# Shaping a minibinder against the KH-like domain of Der

A tyrosine lies exposed on a beta strand of this target, offering a binder both a ring to lean on and a hydroxyl to hydrogen-bond with. The target is the KH-like domain of the GTPase Der from Pelotomaculum thermopropionicum.

Target sequence: MRISTPGLNALIREAVLRTPPPSDKGRRLKITYAVQGGIKPPKFVLFVNAPDLMHFSYLRYLENQIRAAFGFEGTPIRFVLRKKT

Starting minibinder, 94 residues: SNDGTESDDELTEIFATVAAEALERGDRAEALDVILFIASALSREIQLSIGTKLIRRVPEKALAFLLDIVDEEGKTNPDVRSFGRDLRAELAAQ

In silico complex, binder last:
Amino acid sequence: MRISTPGLNALIREAVLRTPPPSDKGRRLKITYAVQGGIKPPKFVLFVNAPDLMHFSYLRYLENQIRAAFGFEGTPIRFVLRKKT
Amino acid sequence: SNDGTESDDELTEIFATVAAEALERGDRAEALDVILFIASALSREIQLSIGTKLIRRVPEKALAFLLDIVDEEGKTNPDVRSFGRDLRAELAAQ
Repeated sequence: MRISTPGLNALIREAVLRTPPPSDKGRRLKITYAVQGGIKPPKFVLFVNAPDLMHFSYLRYLENQIRAAFGFEGTPIRFVLRKKT
Repeated sequence: SNDGTESDDELTEIFATVAAEALERGDRAEALDVILFIASALSREIQLSIGTKLIRRVPEKALAFLLDIVDEEGKTNPDVRSFGRDLRAELAAQ
């Protein structure tokens, strides 16, 4: 199953607004775009300003939001981060 | 680091796949969304690679749809205009 790119980005935007990622000395993680790069397993590429600001717990939060909106129950979800300024 | 070449190949394949599926479904809104990101946010080298894959992989009807999208959006968006120009140059080179 492949989620529509606009649908995925809307979900990520809403998830970030609801529970913002942690900041580190004036730097906050920004997720500027998301795309589903695979289906076996579902793989999500997140374009972020600073991959080093991403915590495993925040990825788990995003995973839970994706599952709540689109399903994938019983299927592992993979995240890949790509730096984008 | 220069391993960005391998990472660029993966990114190229991902966007080519996502764009091709949207084009083949006839989903103009999704295709345009993805094309806008490709044209504005990815390097020209990656854009050219994506374009070549789309031309070679999608059916003629999906290719015509792609060209219509880039021509229309390119009227007001210089990044999309440039991407469309590169697509047409690649088509002419075949």

None of these binders has been made or assayed, so every structure and outcome here is a prediction.

In the starting model, the binder's Leu11, Ile14, Phe15 and Val18 on helix 1, together with Phe37 on helix 2, cover the sheet around target Tyr33, Val35 and Phe47. Each step makes one replacement in the working design, meaning the best-ranked sequence so far.

## Helix 2 beside target Pro6

The first step changes binder Glu30 to Ile, on helix 2, and the design ranks far worse. Glu30 rests against target Ser4 and Pro6 and hydrogen-bonds to the backbone of target Thr5. An isoleucine side chain cannot make that bond, which may explain the loss, but the variant's placement is too uncertain to read contacts from. Glu30 stays.

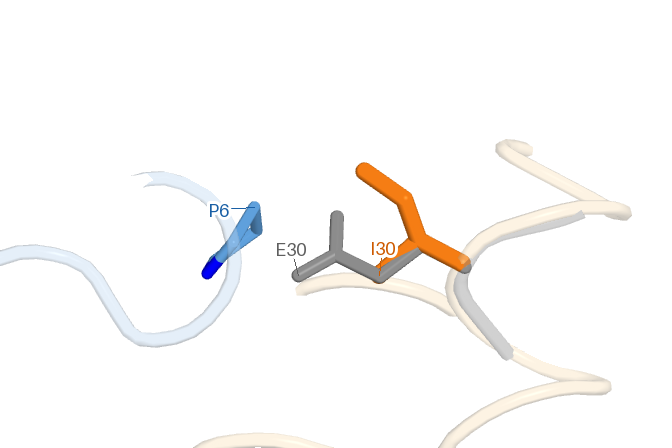
Binder Glu30 (gray) to Ile (orange) near target Pro6 (blue), with the old binder overlaid on the new pose. Each close-up shows one of several predicted models, with close polar atoms joined by dashes; the text counts only contacts that most of the models share.

One turn along, binder Asp33 to His gives a large predicted gain. The aspartate touches target Pro6 and hydrogen-bonds to target Tyr33. Histidine keeps both interactions, reaches target Thr5 and Asn9, and adds a backbone hydrogen bond to Tyr33. A polar ring probably fills the space between the target's helix and strand more fully. His33 enters the working design.

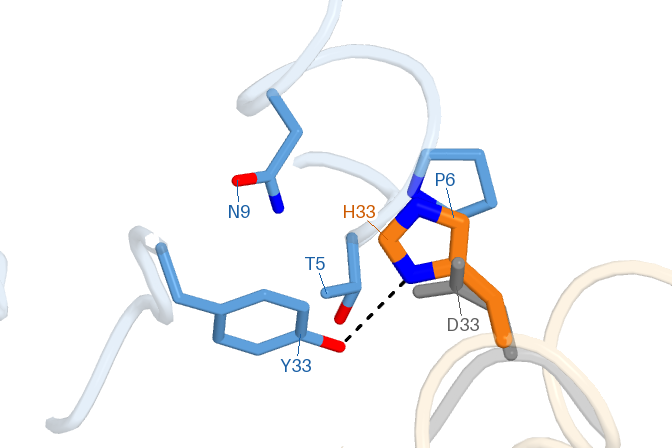
Binder Asp33 to His, with target Thr5, Pro6, Asn9 and Tyr33.

## The N-terminal loop and outlying positions

Changing Glu6 to Ile in the binder's N-terminal loop is predicted to be helpful. The glutamate has no lasting contact with the target, whereas isoleucine settles against target Val45, Val80 and Arg82, and its backbone hydrogen-bonds to that arginine. The valines offer a nonpolar surface that should suit a branched hydrocarbon better than a carboxylate. Ile6 is carried forward.

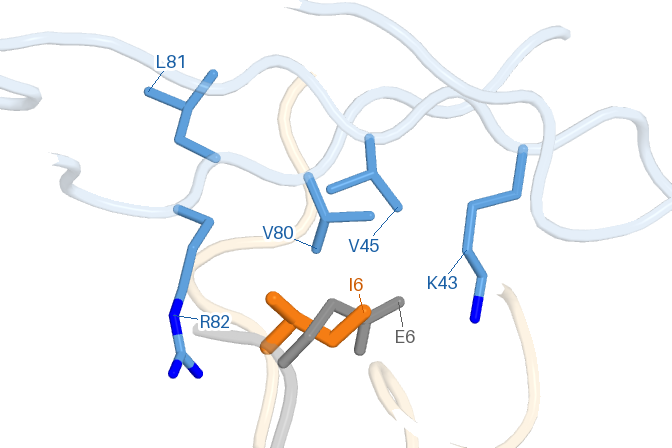
Binder Glu6 to Ile, with target Lys43, Val45, Val80, Leu81 and Arg82.

On helix 4, binder Phe65 to Leu leaves the ranking about where it was. Neither side chain engages the target steadily. Binder Ala41 loses its contact with target Lys84 at no evident cost, and the working design keeps Phe65.

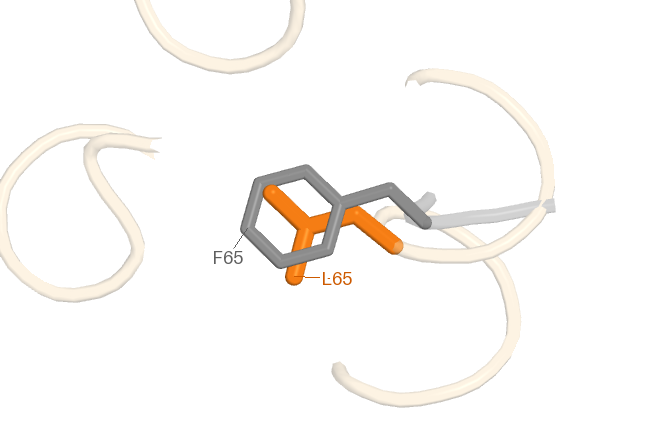
Binder Phe65 to Leu, with no target residue near enough to show.

Replacing the binder's first residue, Ser1 to Gln, is predicted to be harmless. Ser1 makes a main-chain hydrogen bond with the backbone of target Phe79, while glutamine finds no regular partner. Binder His33 picks up contact with target Thr5. The bond at the tip of the chain looks dispensable, but with nothing gained overall, Ser1 remains.

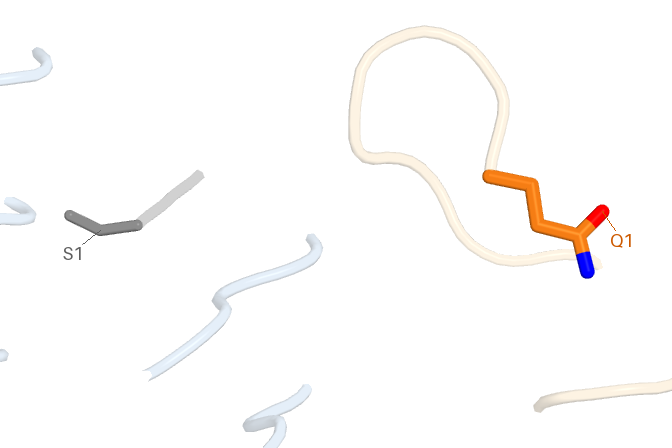
Binder Ser1 to Gln, with the old binder overlaid on the new pose and no target residue in range.

Binder Ala41 to Ile, on helix 2, brings a large predicted loss. Both residues touch target Lys84, but other contacts give way: binder Phe37 leaves Lys84, binder Val18 leaves target Val35, and binder His33 loses its backbone hydrogen bond to target Tyr33. Such scattered losses suggest that the bulkier side chain shifts the binder on the sheet. Alanine is retained.

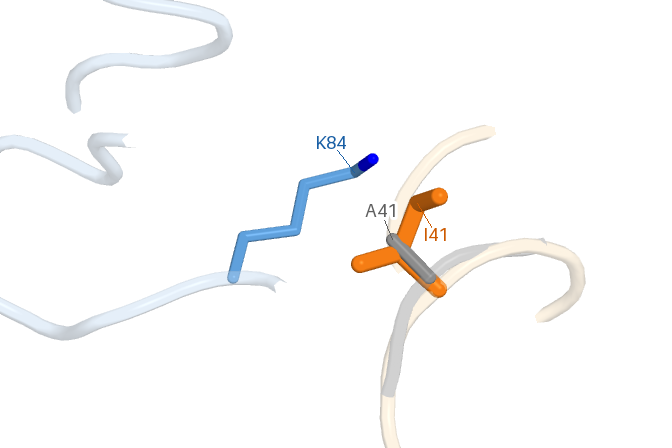
Binder Ala41 to Ile beside target Lys84.

Back in the loop, binder Ile6 to Gln ranks worse. Glutamine gives up the isoleucine's hold on target Val45, Val80 and Arg82. That arginine trades its salt bridge with binder Asp8 for one with Glu10 and a hydrogen bond with Ser7, and binder Leu42 comes off target Phe47. Since neutral glutamine fails to settle here just as glutamate does, the advantage of Ile6 probably lies in nonpolar packing more than in removing a charge. Ile6 stays.

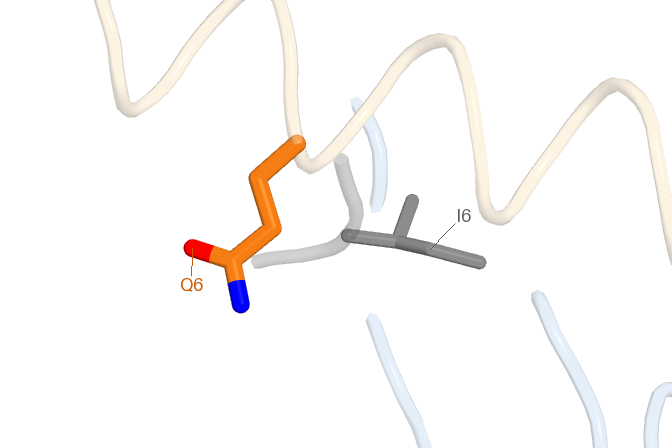
Binder Ile6 to Gln, with the old binder superimposed on the new pose and no target residue close enough to draw.

## Helix 1 along the sheet

The next step, binder Ile14 to Thr on helix 1, makes little difference to the ranking. Threonine lies against target Val35 and Gly37 as isoleucine does, perhaps because both branch at the beta carbon. The salt bridge from binder Glu10 to target Lys43 disappears without a clear penalty. The replacement is not adopted.

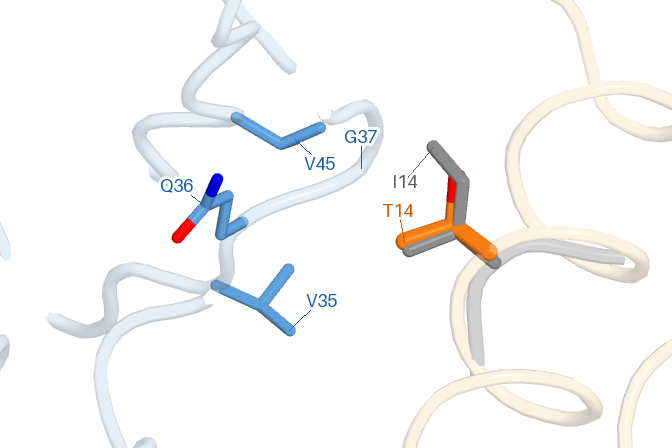
Binder Ile14 to Thr, with target Val35, Gln36, Gly37 and Val45.

A turn further on, binder Thr17 to Gln is also predicted to be neutral. Either residue only grazes target Arg2, so the longer side chain seems to find nothing more to hold. A new contact between binder Asp3 and target Arg78 comes with no overall gain, and Thr17 is kept.

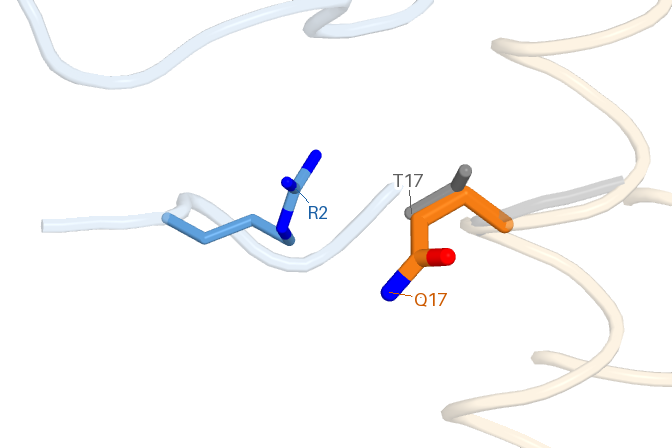
Binder Thr17 to Gln near target Arg2.

## Helix 2 and the target's N-terminal stretch

With binder Glu30 to Trp, the design ranks slightly better. In the working design, Glu30 touches target Ser4, Thr5 and Pro6 and hydrogen-bonds to Thr5, including its backbone. Tryptophan loses the backbone bond but still hydrogen-bonds to Thr5, and extends over target Arg2 and Ile3. Binder Val18 also gains contact with target Arg2, and His33 with target Thr5.

Glutamate and tryptophan can both form a side-chain hydrogen bond, which may be why they suit a position where isoleucine fares badly. Trp30 joins the working design.

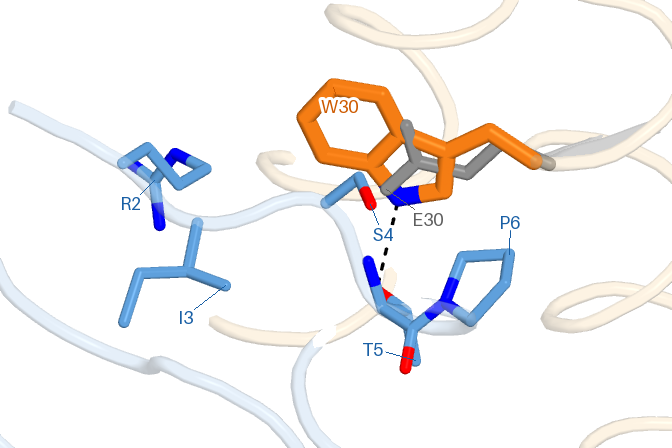
Binder Glu30 to Trp, with target Arg2, Ile3, Ser4, Thr5 and Pro6.

Reverting binder His33 to Asp now produces no appreciable change in rank. Aspartate again has only its contact with target Pro6 and its hydrogen bond to Tyr33. Elsewhere, binder Asp3 gains target Val80, while binder Gly4, Ile6 and Ala41 lose their links to target Leu81, Val45 and Lys84, respectively.

The contacts do not explain why undoing a large gain costs so little. One possibility is that Trp30, which also covers target Thr5 and Pro6, makes the histidine less necessary. His33 stays, but its value appears to depend on its neighbours.

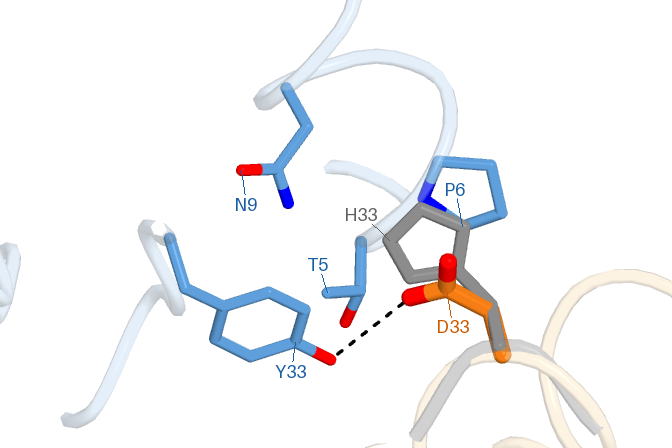
Binder His33 to Asp, with target Thr5, Pro6, Asn9 and Tyr33.

## Along the target's last strand

Binder Ile6 to Trp, in the loop, is predicted to be harmful. Tryptophan still touches target Val45 and Val80 and keeps the backbone hydrogen bond to Arg82, but it leans on Lys43 in place of Arg82. The salt bridges from binder Asp8 to target Arg82 and binder Glu10 to target Lys43 both go, as does the backbone pairing of binder Gly4 with target Leu81.

New contacts from binder Ser1 to target Pro51 and Asp52, and from binder Asp3 to Arg82, evidently do not compensate. The indole may be too big to fit without rearranging the loop, and Ile6 is retained.

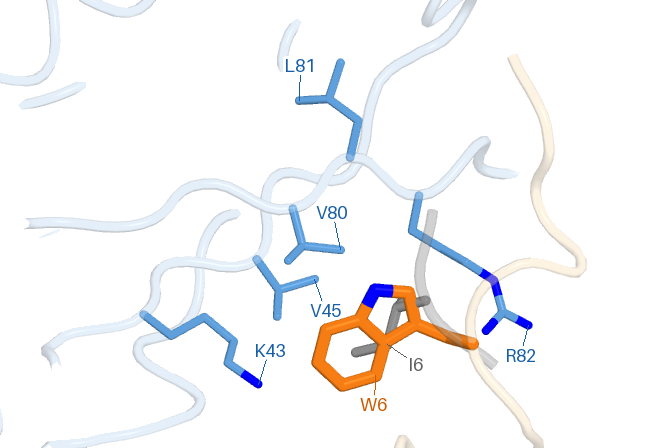
Binder Ile6 to Trp, with target Lys43, Val45, Val80, Leu81 and Arg82.

At the start of helix 1, binder Asp8 to Ile gives a slight predicted loss. Aspartate forms a salt bridge with target Arg82, and isoleucine puts no stable contact in its place. Binder Gly4 also loses its backbone bond to target Leu81. An acid seems modestly useful beside this arginine, and Asp8 remains.

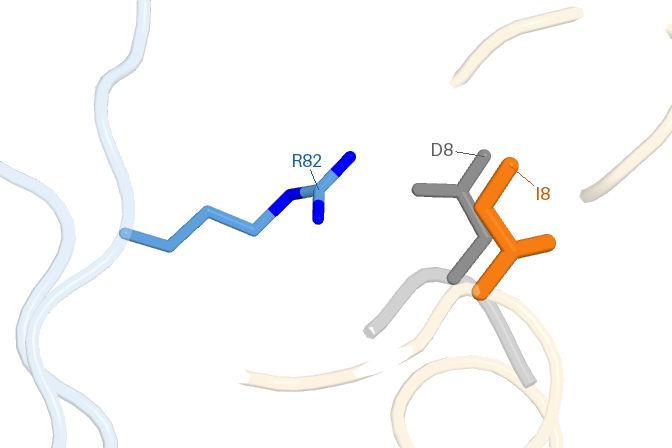
Binder Asp8 to Ile near target Arg82.

In the binder's loop, Thr5 to Ile ranks level with the working design. Threonine just brushes target Val80 and Leu81. Isoleucine sits against target Pro51 and Leu81, and binder Ile6 gains a main-chain hydrogen bond with Leu81. The added contacts bring no clear benefit, so the replacement is left out.

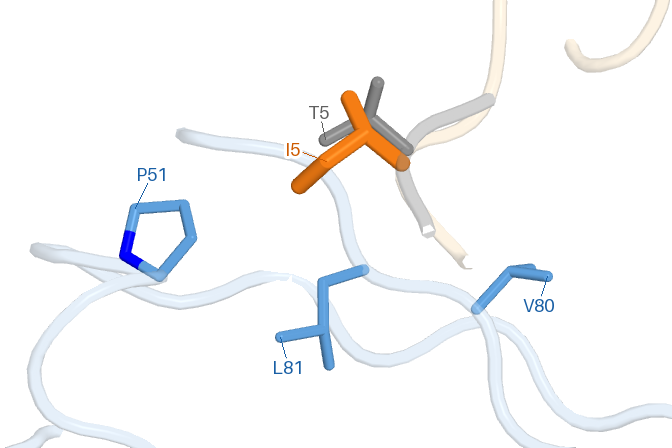
Binder Thr5 to Ile, with target Pro51, Val80 and Leu81.

Next door, binder Gly4 to Tyr comes out about even. The backbone pairing with target Leu81 survives, and the ring lies against target Leu59 and Leu81. Binder Ser1 and Asn2 gain contacts with target Arg78, and Asn2 with Phe79, while binder Phe37 and Ala41 both lose target Lys84. The gains and losses may cancel. Gly4 is kept.

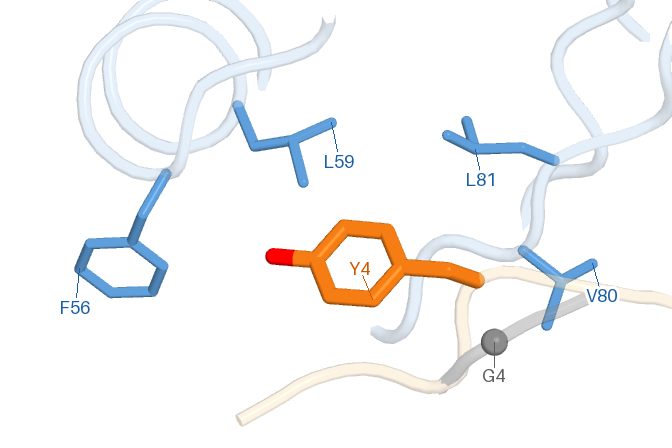
Binder Gly4 to Tyr, with target Phe56, Leu59, Val80 and Leu81.

## The whole interface

The best design overall carries Glu6 to Ile, Glu30 to Trp and Asp33 to His. It ranks far better than the start, and its interface is predicted with confidence.

Final sequence: SNDGTISDDELTEIFATVAAEALERGDRAWALHVILFIASALSREIQLSIGTKLIRRVPEKALAFLLDIVDEEGKTNPDVRSFGRDLRAELAAQ

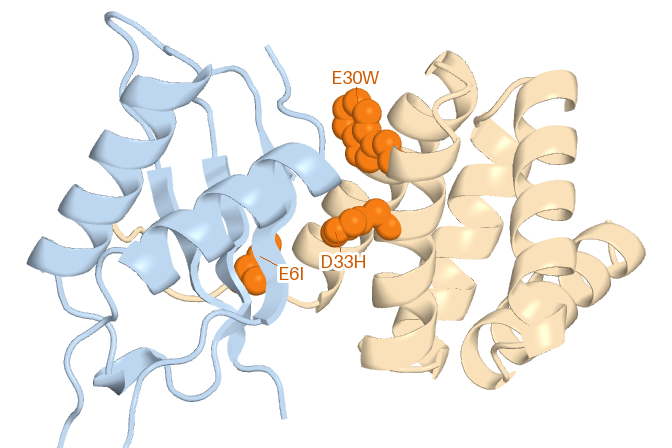
The final complex, with the target in pale blue, the binder in pale orange, and binder Ile6, Trp30 and His33 as orange spheres.

The predictions favor a nonpolar face over target Tyr33, Val35 and Phe47. Binder Leu11, Phe15, Val18 and Phe37 supply it, although no step varies them, and nearby position 14 accepts either isoleucine or threonine.

Along the target's last strand, the preferred design pairs its loop backbone with Phe79 and Leu81. A medium-sized hydrophobic residue at binder position 6 does best over target Val45 and Val80, and an acid at position 8 helps a little beside Arg82.

Around target Thr5 and Pro6, the models favor side chains that both pack and hydrogen-bond. Tryptophan narrowly leads glutamate at binder position 30. Histidine at 33 is far ahead of aspartate alongside Glu30, but about equal to it alongside Trp30.

The choices to avoid, on these predictions, are isoleucine at binder position 30, isoleucine in place of the small Ala41, and either a flexible polar side chain or bulky tryptophan at position 6.